Scientist: The target is phosphopantetheine adenylyltransferase from Acidimicrobiia: MVKVLYPGSFDPVHNGHMEVCATTSRLFDRVVVAVMRNPQKSNPFFTDDERFEMLTEACAHLTNVEVVQFGELVVDLADRLDVDFIVKGLRGAADFESELQMAQMNRSVSGVETLFLPSNAENAFIASKYIRDITRFGTDCSHLVPEAVALRLREKMPK

The starting design is a 65-residue minibinder: MKLSKEQEKKFFDYVDKNVSGIGKVYGESIYLIIEKSSLSKEELLEILSEVFPEFADILKEVLNS

Modelled complex:
């Protein structure tokens, strides 16, 4: 049985994340999608619980996916959960160097390997930061996110 | 499934020939998928054809040679 870890902030989860999650779910026996708690940020867009709830709803159709929260190093979580490796999405060449560096650091400190999955062109441009910025300015981007997220984005829209 | 040493070398030689920088990362990721996934060869190739079509073609060549 192969269990893998898909970590992230997911603030919010978007269709690019869901593509990676769905592909991972098809490839492996168990997927743990882990929402990073961020107690150091004074004003997150969505709370830890909101991000957890949205992700849980978005993944509900994937029977081998479990959603958790974590507040430790991803490598410590990977060890605690006894996962075979970490999964990360690559949106394009701009992510490549930073994600590769992080994967090499994780391997060096814990031995855990990272599997990279591409995004289709349809979803490769989607970034949570951009969704947050667009929503703060009152423009609708609900077609880029799961329905659970779209409903909650409406609550963040300016009047 | 497990590739022979010859198949493994051929896989990475094809990756080197056809891709640069970021492609090496995907080559290693696909190797992890091949090694660790409990899927059948047919199921694996179906998914790889959707997600990594260029690399699915490479794997087909390696498996048929």
């Amino acid at each position: 049985m192969v269990k893998v870890l898909y970590p992230g902030s997911f603030d919010p989860v978007h269709n690019g994340h869901m593509e990676v999650c769905a592909t991972t779910s098809r490839l492996f026996d168990r997927v743990v999608v882990a929402v990073m708690r961020n107690p150091q940020k004074s004003n997150p867009f969505f709370t830890d619980d909101e991000r957890f709830e949205m992700l849980t709803e978005a993944c509900a159709h994937l029977t081998n996916v479990e959603v958790v929260q974590f507040g430790e190093l991803v490598v410590d979580l990977a060890d605690r959960l006894d996962v075979d490796f970490i999964v990360k999405g690559l949106r394009g060449a701009a992510d490549f160097e930073s994600e590769l560096q992080m994967a090499q650091m994780n391997r060096s400190v814990s031995g855990v390997e990272t599997l990279f999955l591409p995004s289709n062109a349809e979803n490769a441009f989607i970034a949570s930061k951009y969704i947050r910025d667009i929503t703060r300015f009152g423009t609708d981007c609900s077609h880029l996110v799961p329905e659970a997220v779209a409903l909650r984005l409406r609550e963040k829209m300016p009047k | 499934m497990k590739l022979s040493k010859e198949q493994e070398k051929k896989f990475f030689d094809y990756v080197d020939k056809n891709v640069s920088g970021i492609g090496k990362v995907y080559g290693e990721s696909i190797y992890l998928i091949i090694e660790k996934s409990s899927l059948s060869k047919e199921e694996l190739l179906e998914i790889l054809s959707e997600v990594f079509p260029e690399f699915a073609d490479i794997l087909k060549e390696v498996l048929n040679s």

Where do they meet?

Colleague: On a largely hydrophobic patch. The binder's second helix lies across target L90, F96 and the strand from L115 to P118, while its third helix meets target T23, R26 and L27. Every structure and outcome here is computed, with nothing measured.

Scientist: Is I22M+Y26F a favourable change for binding?

Colleague: Yes, it is predicted to be favourable, and it becomes the parent sequence. In the binder's second helix, I22 touches target L90 and F96, whereas M22 reaches G92 and F96. Binder F26 keeps the tyrosine's contacts with target L90, F116 and P118 but loses L117. Flexible methionine may fit this surface better, though the pair doesn't separate the two effects.

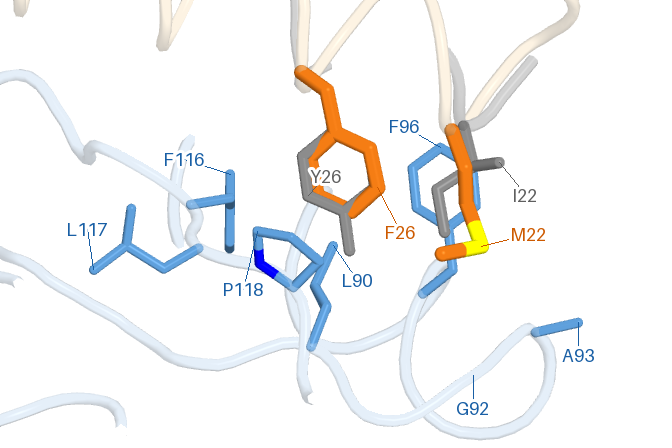
I22M+Y26F beside target L90, G92, F96, F116 and P118, with old side chains gray, new ones orange and target residues blue. Dashes in these pictures mark polar contacts in a single prediction; the text goes by what most predictions agree on, which may be fewer bonds.

Scientist: Does S29T reduce the binder's hold?

Colleague: No, the predicted hold is firmer, so T29 joins the parent sequence. Like serine, it hydrogen-bonds to the backbone of target F116 and rests against L115. Its extra methyl group may fill space beside that leucine. Binder L32 also gains target E113 and L115, although binder I33 loses L115, and S37 and S38 lose their hydrogen bonds to the target.

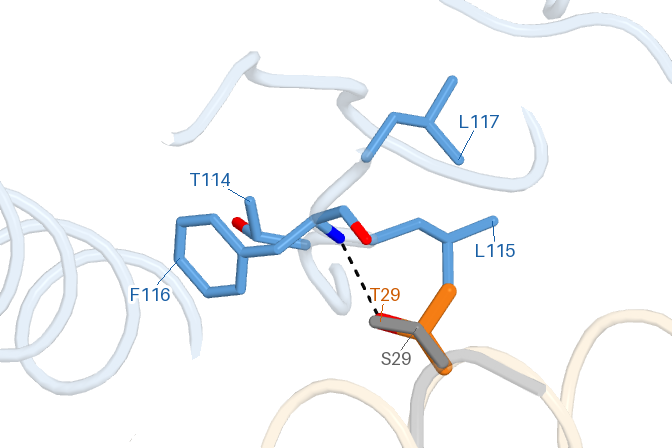
S29T beside target T114, L115, F116 and L117.

Scientist: Is M22I+L39N an improvement over the parent sequence?

Colleague: No, it is a predicted step backward. Binder I22 trades target G92 for L90. In the binder loop after the second helix, L39 lies against target L27, whereas N39 hydrogen-bonds to the backbone of target R26. That bond may not repay the lost hydrophobic contact, but either mutation could be responsible.

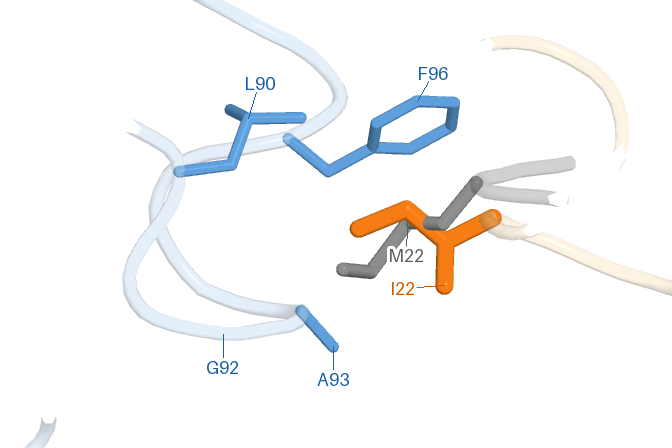
M22I beside target L90, G92, A93 and F96.

Scientist: Would F26Y be a gain or a loss?

Colleague: Neither, in the predictions, so the parent sequence keeps F26. Both rings contact target L90, F116 and P118, and the hydroxyl seems unimportant. That suggests methionine supplied the earlier gain from I22M+Y26F.

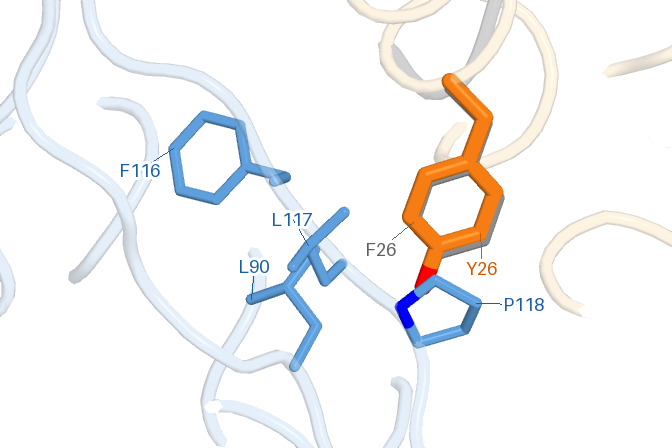
F26Y beside target L90, F116, L117 and P118.

Scientist: Does I47V+V51A sacrifice binding strength?

Colleague: No, predicted strength is preserved, and the parent sequence stays. In the binder's third helix, V47 still meets target R26 and L27, but A51 only grazes T23 and P118, which valine contacts fully. Binder E46 gains a salt bridge to target R26 and binder L48 settles against L27, perhaps compensating.

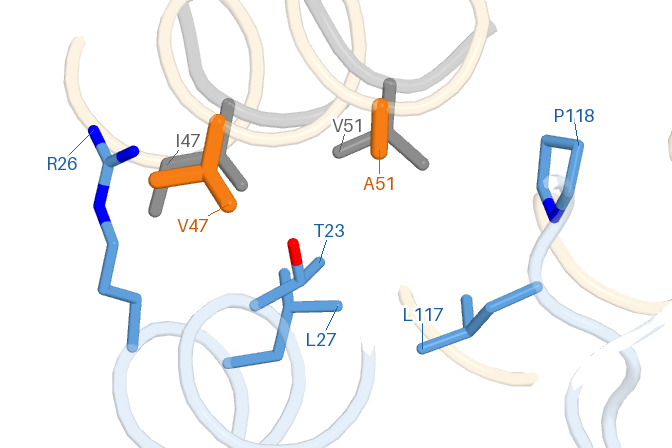
I47V+V51A beside target T23, R26, L27 and P118.

Scientist: Could F26H+F52P boost binding?

Colleague: No, predicted binding falls sharply, and the variant has no reliable placement on the target. In the parent sequence, F26 covers target L90, F116 and P118, and F52, just past the third helix, covers L117 and P118. Histidine is more polar, while proline removes an aromatic ring and constrains the backbone. Either could undermine this hydrophobic cluster.

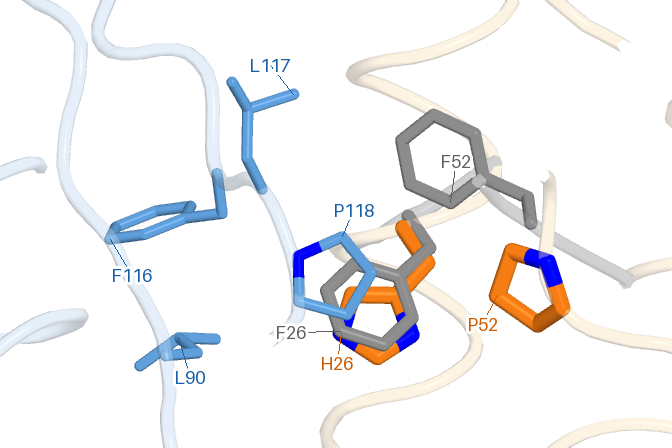
F26H+F52P laid onto the parent sequence's pose, beside target L90, F116, L117 and P118.

Scientist: Is M22I+V51T favourable?

Colleague: No, it is predicted to be strongly unfavourable. Binder I22 touches target A93 and F96 but loses G92, and T51 only brushes target T23 and P118. Threonine may bring a hydroxyl into nonpolar surroundings without a partner. Both variants that restore I22 do worse, but each carries another mutation, so the cause remains uncertain.

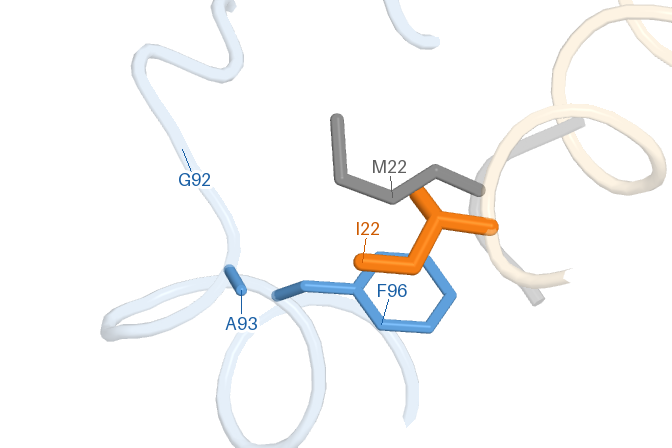
M22I beside target G92, A93 and F96.

Scientist: Does L39V+I47E weaken the hold?

Colleague: Yes, the predicted hold is greatly reduced, with no dependable binding position. Binder L39 and I47 normally both cover target L27, and I47 also meets R26. Glutamate might seem a match for that arginine, but it would put charge against the leucine just as valine shortens the neighbouring cover.

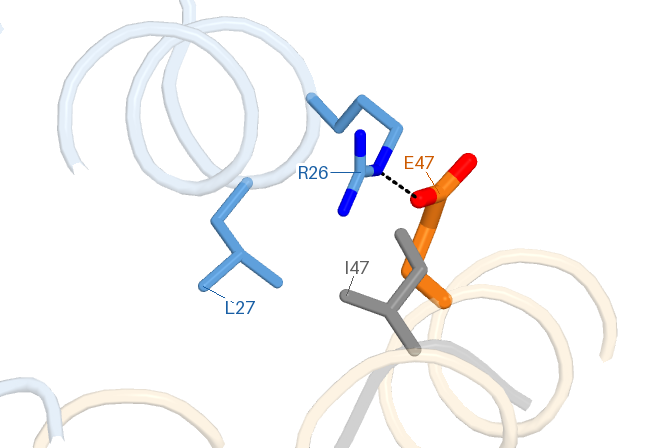
I47E beside target R26 and L27.

Scientist: Does I47A improve on the parent sequence?

Colleague: No, it is a large predicted step backward, and the complex cannot be modelled with confidence. Alanine is probably too short to replace isoleucine against target R26 and L27. Since the variant with valine holds up, this binder position seems to need some branched hydrophobic bulk.

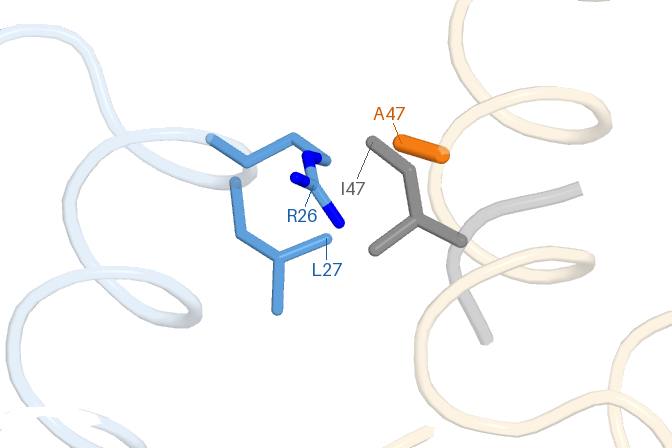
I47A beside target R26 and L27.

Scientist: Is I47V+L48M a gain or a loss?

Colleague: Neither is predicted, so it isn't kept. Binder V47 again retains target R26 and L27. Next to it, M48 makes a fuller contact with target L27 than leucine does, possibly using room left by the smaller valine.

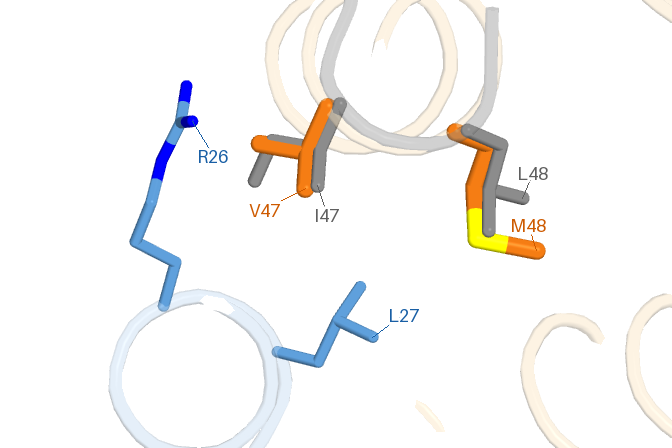
I47V+L48M beside target R26 and L27.

Scientist: Does L48M alone cost any strength?

Colleague: No, computed strength is preserved, and the parent sequence is unchanged. With binder I47 present, methionine only skims target L27, as leucine does. Its closer contact in the previous variant therefore seems to depend on V47.

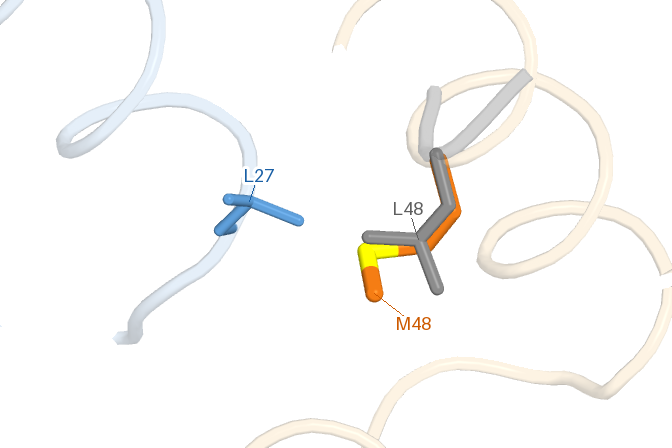
L48M beside target L27.

Scientist: Could G21M+L32I strengthen binding?

Colleague: No, binding is expected to stay level, and neither mutation is kept. In the loop before the binder's second helix, M21 reaches target F96, which glycine hardly meets. Binder I32 keeps target F85 and L115 but loses E113. The changes may cancel, or both may matter little.

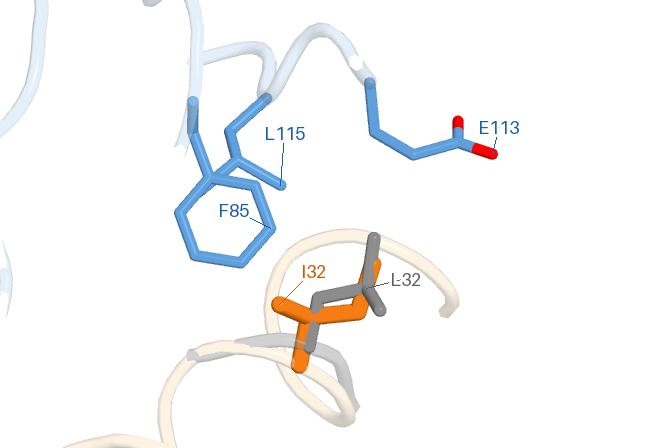
L32I beside target F85, E113 and L115.

Scientist: Is F52A a favourable change?

Colleague: No, the prediction is strongly unfavourable. Alanine loses target L117 and scarcely reaches P118. Binder V51 also loses P118, and binder L32 loses target F85 and E113. New contacts elsewhere don't make up for this, which suggests the large ring anchors this end of the interface.

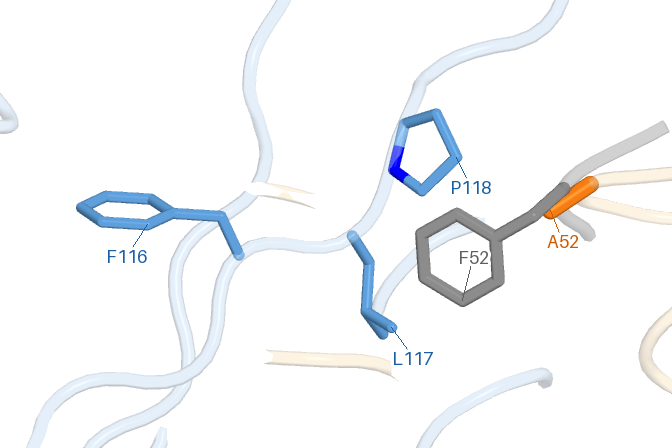
F52A beside target F116, L117 and P118.

Scientist: Does I33N+K36E loosen the hold?

Colleague: Yes, the predicted hold is far weaker, and no trustworthy arrangement emerges. Late in the binder's second helix, I33 sits against target L27 and F28, and K36 lies along F85. Asparagine brings polarity to a greasy spot, while glutamate shortens the side chain and reverses its charge near target D84. Either could do the damage.

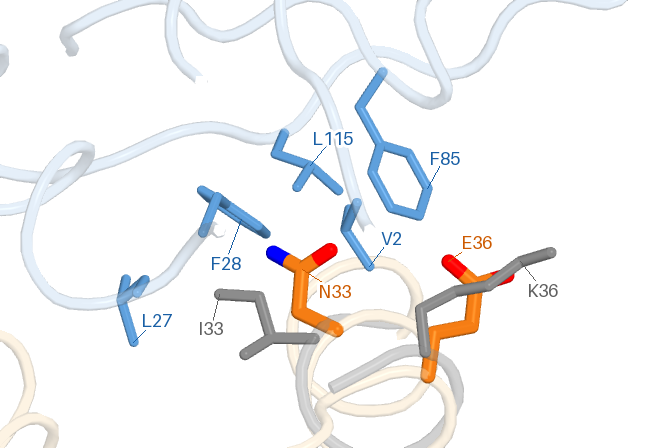
I33N+K36E laid onto the parent sequence's pose, beside target L27, F28 and F85.

Scientist: Is G21S+I33V better than the parent sequence?

Colleague: No, it is predicted to be on par, so it isn't adopted. Binder S21 gains contact with target F96, while V33 keeps target F28 but loses L27. A slightly smaller side chain that stays hydrophobic appears tolerable at binder position 33.

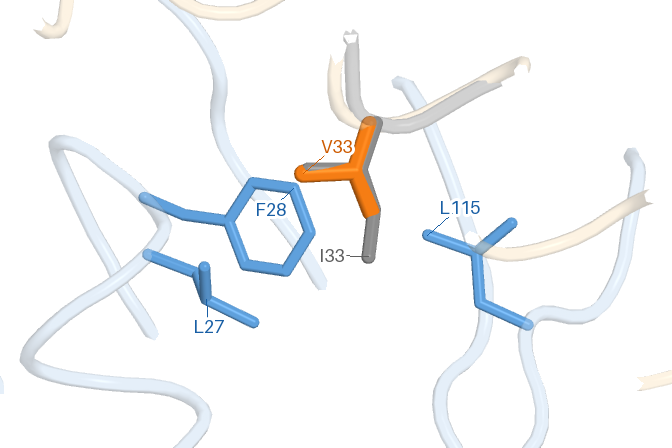
I33V beside target L27, F28 and L115.

Scientist: Would V19F+V51A be a gain or a loss?

Colleague: A predicted gain, and both mutations enter the parent sequence. Binder loop position 19 has no lasting target contact as valine or phenylalanine, and A51 again only grazes target T23 and P118. As with I47V+V51A, binder E46 forms a salt bridge with target R26 and binder L48 meets L27. Binder M22 also adds target L90. Alanine may let the third helix settle differently, and F19 may act within the binder, but the contacts don't establish why this pair does better.

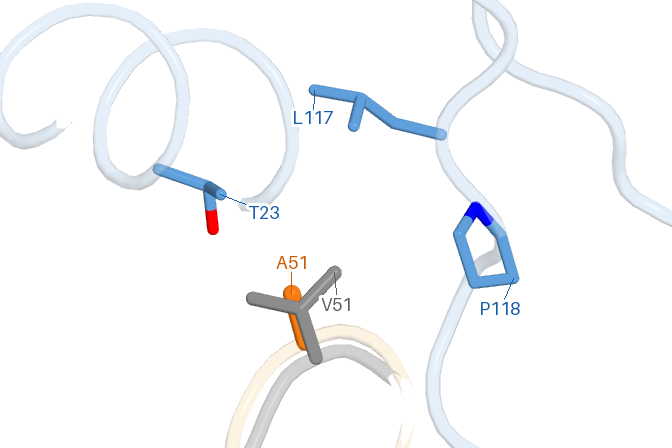
V51A beside target T23, L117 and P118.

Scientist: Which design is best overall?

Colleague: The one carrying V19F+I22M+Y26F+S29T+V51A, which is predicted to bind far better than the start, with a confidently modelled interface: MKLSKEQEKKFFDYVDKNFSGMGKVFGETIYLIIEKSSLSKEELLEILSEAFPEFADILKEVLNS

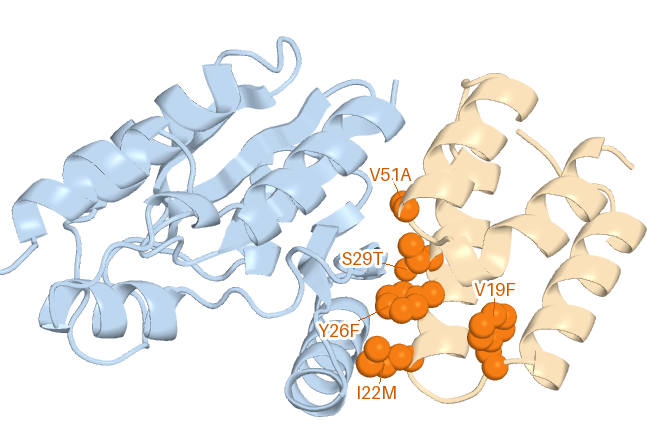
The whole final complex, with the target pale blue, the binder pale orange and side chains that differ from the start as orange spheres.

Scientist: So what does this target want from a binder?

Colleague: The predictions favour broad hydrophobic cover with a few well-placed polar contacts. Along the binder's second helix, that means methionine at 22 over target L90, G92 and F96, phenylalanine or tyrosine at 26 against F116 and P118, and threonine at 29 bonding to the F116 backbone. Binder F52 supplies a large ring over target L117 and P118.

Around target L27 and F28, they favour isoleucine or valine at binder 33 and 47, with leucine at 39. At the edges, binder E46 and E50 pair with target R26, and binder K36 with target D84. Binder 21, 32 and 48 tolerate the substitutions tried, and 51 can be alanine.

The clearest thing to avoid is shrinking binder 47 or 52 to alanine. The predictions also disfavour polar or charged replacements at binder 26, 33, 39, 47 and 51, tyrosine at 26 excepted, although that evidence comes from paired mutations.